The binder covered an exposed strand edge on its target, along with the helix lying beside that strand and the loops nearby. The target was a HicB-like antitoxin domain-containing protein from Methylobacteriaceae, and the binder was a 73-residue miniprotein that paired its second strand with that edge while resting a loop and a helix on the adjoining surface. All structures and binding effects here are computed estimates that only experiments could confirm.

Target sequence: MTAYIGILEKEPGTLWGIWFPDLPGCIAAAGTADETISQAGEALAQWFSLMREDGETPPPPRTIEQLRGDADFAEALAAGHMAIVIRPPVDELDLDDGQLRAVDEAAERRGLSRRGVVRAFVLSQISG

Starting binder: SNKKNYLAGPVKVVNKKGKEKEVPVFFVIPDVEDMKIESKDGKVIIKPSPKLSPKNIKRLEKRLQDAIKELDQ

This is the structural model for those sequences.
């Protein structure tokens, strides 16, 4: 599970935002800092899914030490914005896209979340 | 609901010669459906969401313009 440095910022009159120095075009925004951080994790997960579908390899994440040489990063820190380690949500099942789609379809048929249908299936197979 | 308020690319950019490239972009924002991104003739036009900061709009614009420069190579 790969984490990237995100820059958390707020401008007057706009939402909180996180952008990623290493992932141009990946941005999250929400009404609070905590929600923006949470959504930045999901943004990473979706970005990796798009890159995987395109057969591309994501760029390696730079450390804070490496980013200190980056002009945009330095400008952000000088402006008082926060550098935060952002992790995508853990995929504990390690399912591929086709398997996840099948799980989501089963969840929809039963009116359950993905987590709910996986839990129900596991319990049905291990219950005595 | 806000669980699916996002714009997930690819966004197609087009250089002056008509070559195209799909650029992965991803926004998790409320009201993303008000934001529009177009590319024509080597240019990018973004109708921004009023809630997204101008700096983030410029970052998106720069990413797309850089992708057009890659097409020119």
């Amino acid at each position: 599970m790969t984490a990237y440095i995100g820059i958390l910022e707020k401008e007057p009159g706009t939402l909180w935002g996180i952008w990623f120095p290493d992932l141009p075009g990946c941005i999250a925004a929400a009404g609070t800092a905590d929600e923006t951080i949470s959504q930045a994790g999901e943004a990473l997960a979706q970005w990796f899914s798009l890159m995987r579908e395109d057969g591309e390899t994501p760029p390696p994440p730079r450390t804070i030490e490496q980013l200190r040489g980056d002009a945009d990063f330095a400008e952000a820190l000088a402006a008082g914005h926060m550098a935060i380690v952002i992790r995508p949500p853990v995929d504990e099942l390690d399912l591929d896209d086709g398997q996840l789609r099948a799980v989501d379809e089963a969840a929809e048929r039963r009116g359950l979340s993905r987590r709910g249908v996986v839990r129900a299936f596991v319990l049905s197979q291990i219950s005595g | 609901s806000n669980k699916k308020n996002y714009l997930a690319g690819p966004v197609k950019v087009v250089n002056k010669k008509g070559k195209e490239k799909e650029v992965p972009v991803f926004f998790v924002i409320p009201d993303v459906e008000d934001m529009k991104i177009e590319s024509k003739d080597g240019k990018v036009i973004i109708k921004p969401s009023p809630k997204l900061s101008p700096k983030n709009i410029k970052r998106l614009e720069k990413r797309l313009q850089d992708a057009i420069k890659e097409l020119d190579q």

Substitutions always refer to the binder. Each trial was built on the baseline, meaning the best design up to that point, and compared with it.

## Trial 1: F26V+K51R

Carrying F26V+K51R, the design was predicted to be a much stronger binder than the start. Binder position 26, on the pairing strand, made backbone hydrogen bonds to target G25 and I27. Phenylalanine there lay against target Q46 and W47; valine kept all of this and also reached target C26 and A43. Nearby, binder P24 picked up target M51, and binder V28 picked up target E42, so the smaller side chain may have let the strand settle closer.

In the binder loop, R51 held target L15 just as lysine had, by packing and a backbone hydrogen bond. The contacts pointed to valine, although this trial alone could not separate the two. Both substitutions entered the baseline.

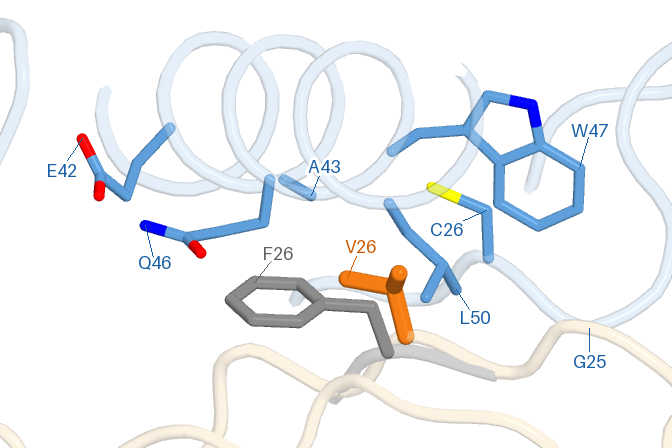
F26V among target C26, A43, Q46 and W47, with the old side chain gray, the new one orange and target residues blue. Each close-up shows one of several predicted models, with close polar atoms joined by dashes; the text counts only contacts that most of the models share.

## Trial 2: V28H+P30W

Against the baseline, the V28H+P30W variant lost on predicted affinity. Histidine kept the backbone pairing with target I27 and A29, added contact with target A28, and hydrogen-bonded to target Q39 where valine had packed against it. In the following loop, tryptophan traded proline's contact with target L15 for target A30 and E35. Losing that leucine contact, losing proline's stiffness or adding a polar ring could each have contributed. Neither substitution was kept.

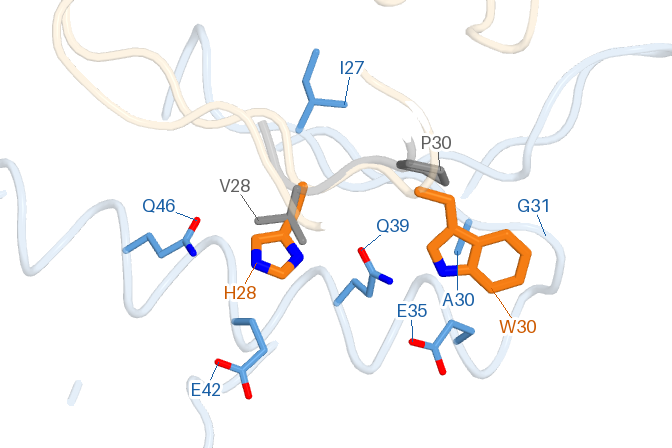
V28H+P30W with target A30, E35, Q39 and E42.

## Trial 3: V26I

V26I was likely very detrimental to binding relative to the baseline. Isoleucine made the same backbone bonds as valine and met the same target residues, C26, A43, Q46 and W47. Binder P24 even gained target L50, and binder V28 gained target A28, so the contacts did not explain the drop. One reading is that the site was too snug for an extra carbon. Valine stayed.

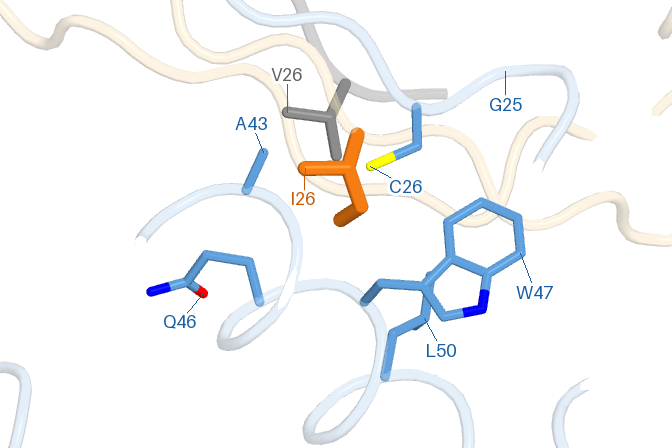
V26I beside target C26, A43, Q46 and W47.

## Trial 4: V26W+R51Y

With V26W+R51Y, the complex was predicted to form far less readily than with the baseline. No reliable bound arrangement emerged, so there were no new contacts to compare. A bulky indole in valine's place between the target's strand and helix was a plausible cause, but the tyrosine replacing arginine near target L15 could not be cleared. The pair was dropped.

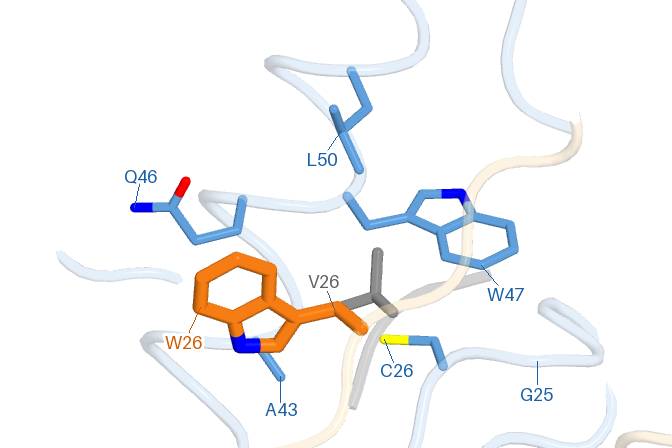
V26W with target G25, C26, A43, Q46, W47 and L50.

## Trial 5: V26M+R51L

Carrying V26M+R51L, the design was expected to bind more weakly than the baseline. Methionine retained valine's partners and stretched to target L50. Leucine preserved both the backbone bond and the packing with target L15, while binder S53 gained target E11. The added contacts brought no net benefit, perhaps because a long, flexible side chain fitted position 26 less neatly than valine. The baseline was unchanged.

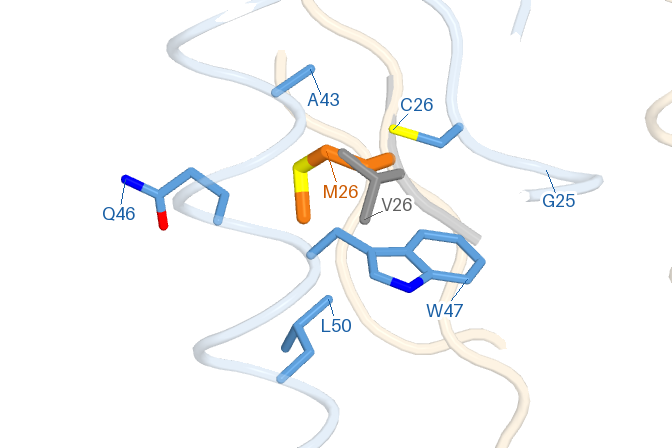
V26M near target A43, Q46, W47 and L50.

## Trial 6: L52P

The L52P variant lost heavily to the baseline on computed affinity. Binder L52, in the loop leading into the helix, had only grazed target T14, I27 and A29. Proline grazed T14 alone, and binder V28 gained target A28. Such small shifts hardly accounted for the result. Proline restricts the backbone and removes its amide hydrogen, so it may have strained the loop next to the bond with target L15. Leucine was retained.

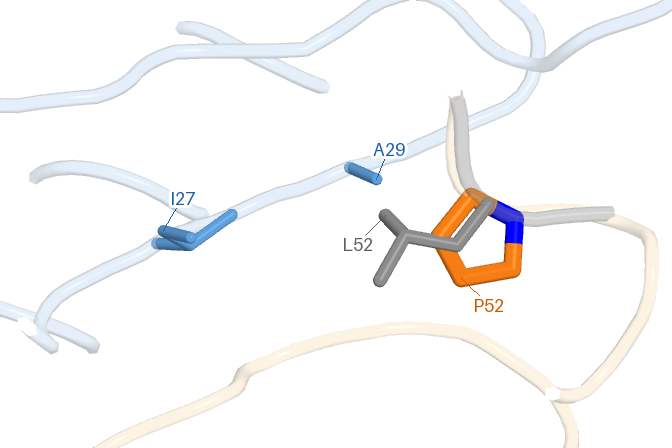
L52P alongside target I27 and A29.

## Trial 7: P10R

P10R was predicted to benefit binding relative to the baseline. On the binder's first strand, proline had merely brushed target L50. Arginine lay against target D54 and formed salt bridges with target D54 and E56. A long, positive side chain suited this acidic patch at the end of the target helix, and taking proline out of a strand may also have helped. P10R joined the baseline.

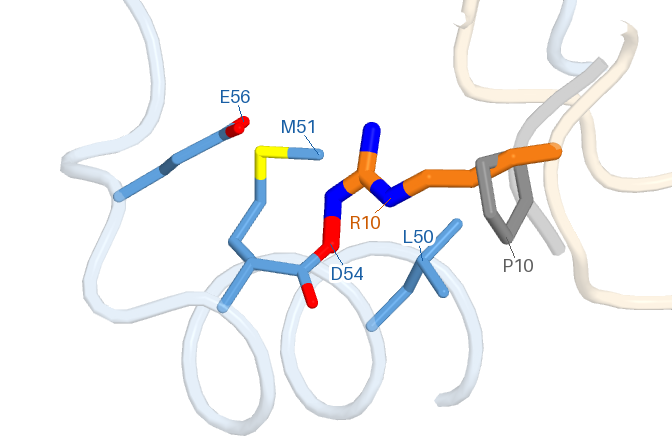
P10R with target L50, M51, D54 and E56.

## Trial 8: L52F+R59E

After L52F+R59E, the modelled complex formed much less readily than the baseline's. R59, on the binder helix, had lain against target W19 and made a salt bridge with target E9. Glutamate still touched W19, but lost the bridge and put a negative charge near target D72. Binder K55 also gave up its salt bridge with target E11 and shifted to target E9 and W19, while binder S53 gained a hydrogen bond to that E9.

Phenylalanine at binder position 52 replaced leucine's glancing contacts with packing against target L15. Charge repulsion was the most natural explanation, though the phenylalanine might have shared the blame. Both were discarded.

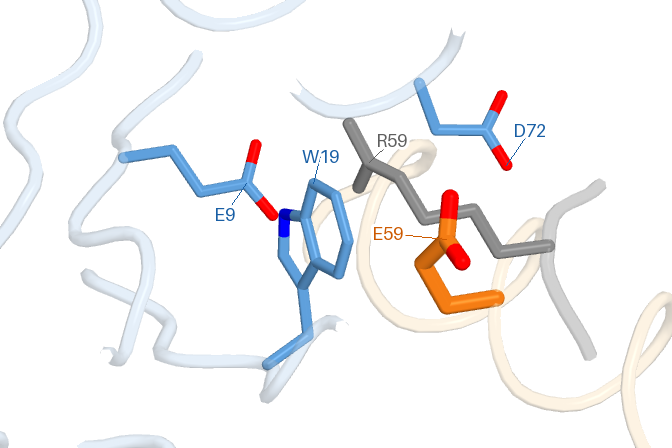
R59E among target E9, W19 and D72.

## Trial 9: V26A+V28M

With V26A+V28M, the binder was predicted to be weaker than the baseline. Alanine held the backbone pairing but no longer reached target C26 or A43, which suggested an underfilled site. Methionine kept the contacts with target Q39, E42 and A43 and added target A28. Its own effect could not be separated from alanine's, and neither was carried forward.

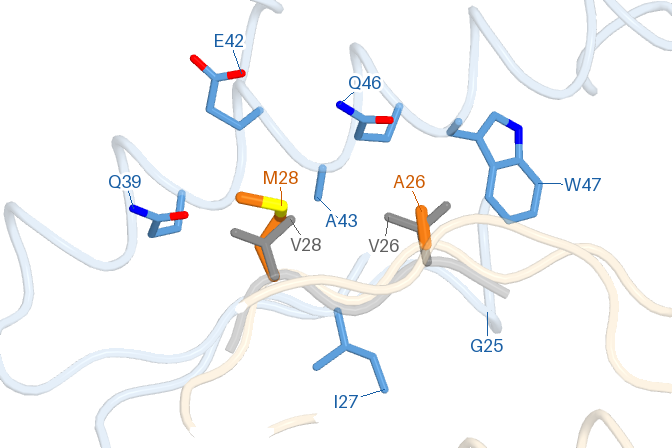
V26A+V28M with target Q39, E42, A43, Q46 and W47.

## Trial 10: V26Q

Against the baseline, the V26Q variant lost by a wide margin on predicted affinity. Glutamine had the same backbone bonds and neighbours as valine, and binder V28 gained target A28, so no missing contact explained it. Possibly the longer side chain crowded the site, or its amide shed water without finding a hydrogen-bond partner. The baseline kept valine.

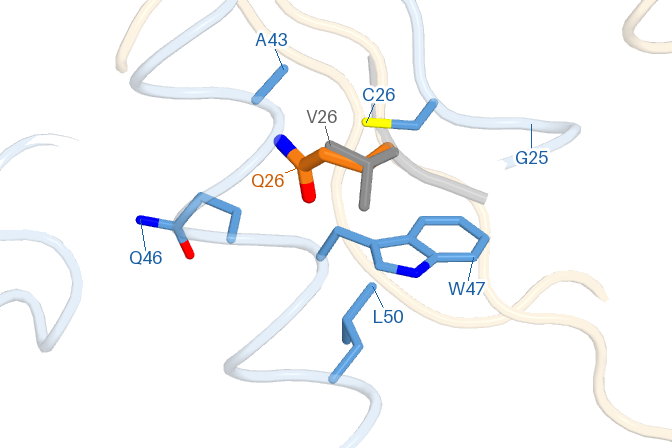
V26Q beside target C26, A43, Q46 and W47.

## Trial 11: R51K

R51K was likely neutral for binding relative to the baseline. Lysine, the starting residue, matched arginine's packing and backbone bond with target L15, neither of which needs a particular charged tip. This reversal implied that F26V had supplied most or all of the gain in trial 1. R51 remained in the baseline.

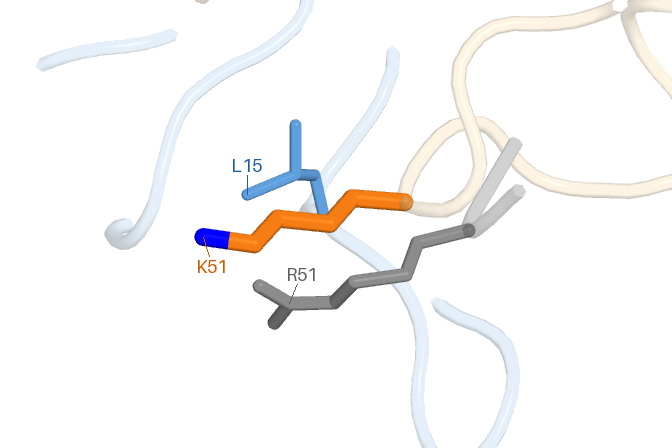
R51K next to target L15.

## Trial 12: V25H+V26Q

With V25H+V26Q, the complex was expected to form far less readily than with the baseline. Histidine, like the valine before it, only skimmed target G25, W47 and L50. Glutamine again kept the partners of binder position 26, while binder P24 lost target M51. Since V26Q alone had produced a large drop, it was probably enough to explain this one, and histidine offered no evident rescue. Neither was kept.

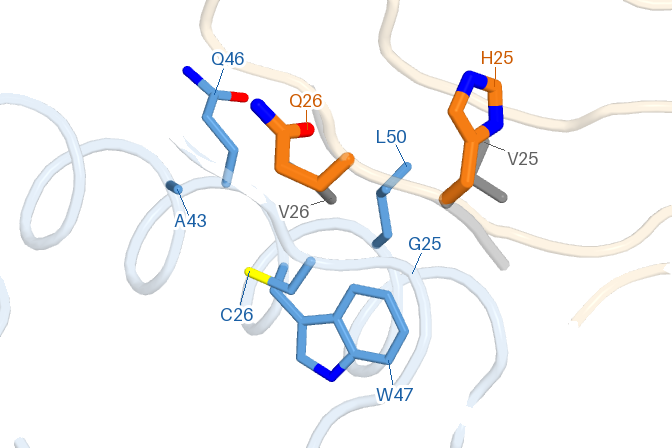
V25H+V26Q near target G25, Q46, W47 and L50.

## Trial 13: V28F

Carrying V28F, the design was predicted to bind about as well as the baseline. Phenylalanine preserved the backbone bonds to target I27 and A29 and the packing with target Q39, E42 and A43, then added target A28 and Q46. This strand position apparently had room for a ring, although the extra contact brought no clear advantage. The baseline retained V28.

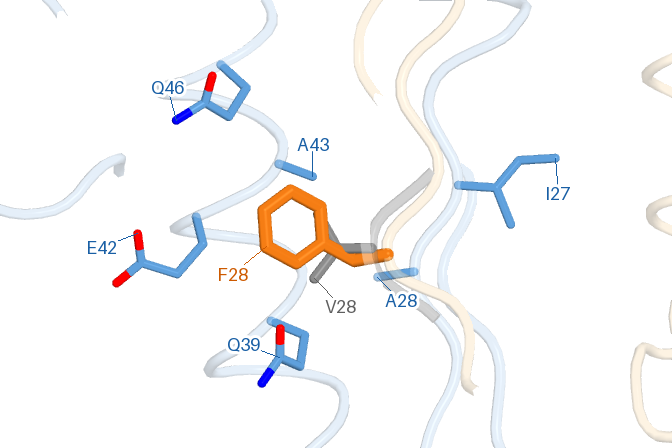
V28F with target A28, Q39, E42, A43 and Q46.

## Trial 14: V26M

The V26M variant fell far behind the baseline on computed affinity. Methionine again reached target L50, and binder V28 gained target A28, but binder Y6 lost its contact with target Q46. That was consistent with an oversized residue disturbing its neighbours. The drop was larger than in trial 5, but the baselines differed, so R51L could not be credited with softening it. Valine stayed.

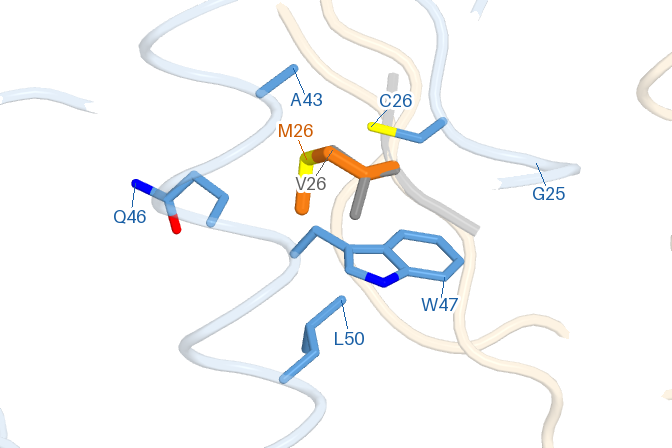
V26M among target C26, Q46, W47 and L50.

## Trial 15: N56V+R63Y

Relative to the baseline, N56V+R63Y was predicted to be beneficial for binding. Both positions lay on the binder helix. Asparagine had touched only target I27, whereas valine also met target E9 and G17. Tyrosine kept arginine's contact with target P24 and extended it to target G25.

Around them, binder R59 lost its salt bridge with target E9 and came against target D72, binder S53 hydrogen-bonded to target E9, and binder K55 reached target H81. A small hydrophobe and a flat ring plausibly suited this patch of isoleucine, glycine and proline, though neither was tested alone. Both entered the baseline.

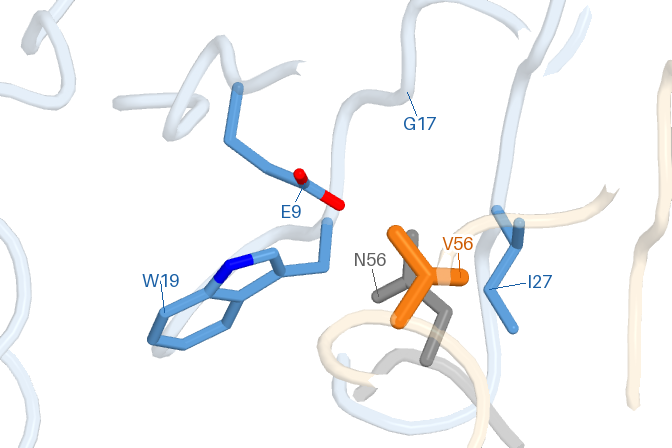
N56V with target E9, G17, W19 and I27.

## Trial 16: I29A

Upon I29A, the modelled complex formed less readily than the baseline's. Binder I29, just past the pairing strand, had covered target A28 and A29, while alanine reached only the latter. Binder K55 also lost target H81. The larger hydrophobe probably helped secure the end of the strand, and it was retained.

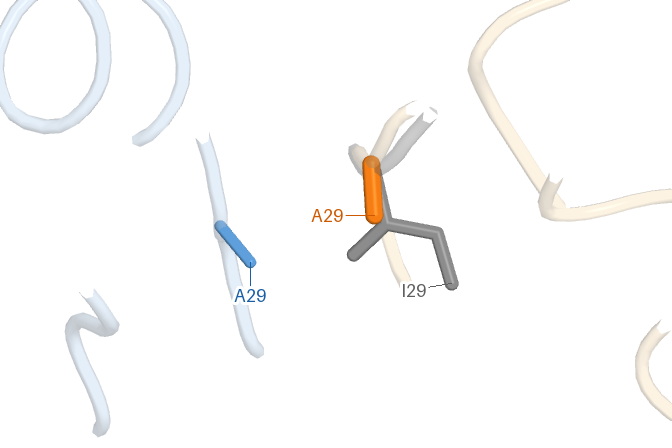
I29A beside target A29, with the old binder laid onto the new pose.

## The final design and what the target wants

The best design carried P10R+F26V+K51R+N56V+R63Y. It was predicted to bind far better than the start, and its interface was modelled with confidence.

Final binder: SNKKNYLAGRVKVVNKKGKEKEVPVVFVIPDVEDMKIESKDGKVIIKPSPRLSPKVIKRLEKYLQDAIKELDQ

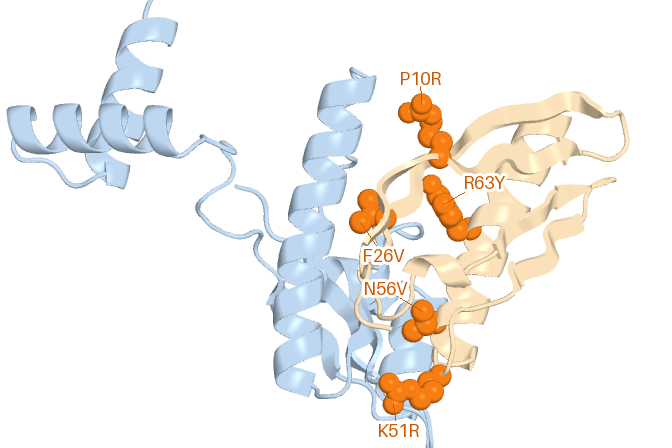
The whole final complex, with the target pale blue, the binder pale orange and side chains that differ from the start as orange spheres.

The predictions favored a binder strand paired through positions 26 and 28 with the backbone of target G25, I27 and A29. Position 26 did best with compact, nonpolar valine. Isoleucine, methionine and glutamine each cost a great deal, and variants containing alanine, phenylalanine or tryptophan also trailed, though with other substitutions present. Binder position 28 accepted valine or phenylalanine, and position 29 preferred isoleucine to alanine.

Around that strand, the models favored positive side chains facing acidic patches. In the final complex, binder R10 paired with target D54, binder K55 with target E11, and binder R59 with target D72 and E75. Binder V56 and Y63 were favored together over the surface around target I27 and P24, while either lysine or arginine served at binder position 51. The things to avoid in the binder were extra bulk or polarity at 26, proline at 52 and, probably, a negative charge at 59.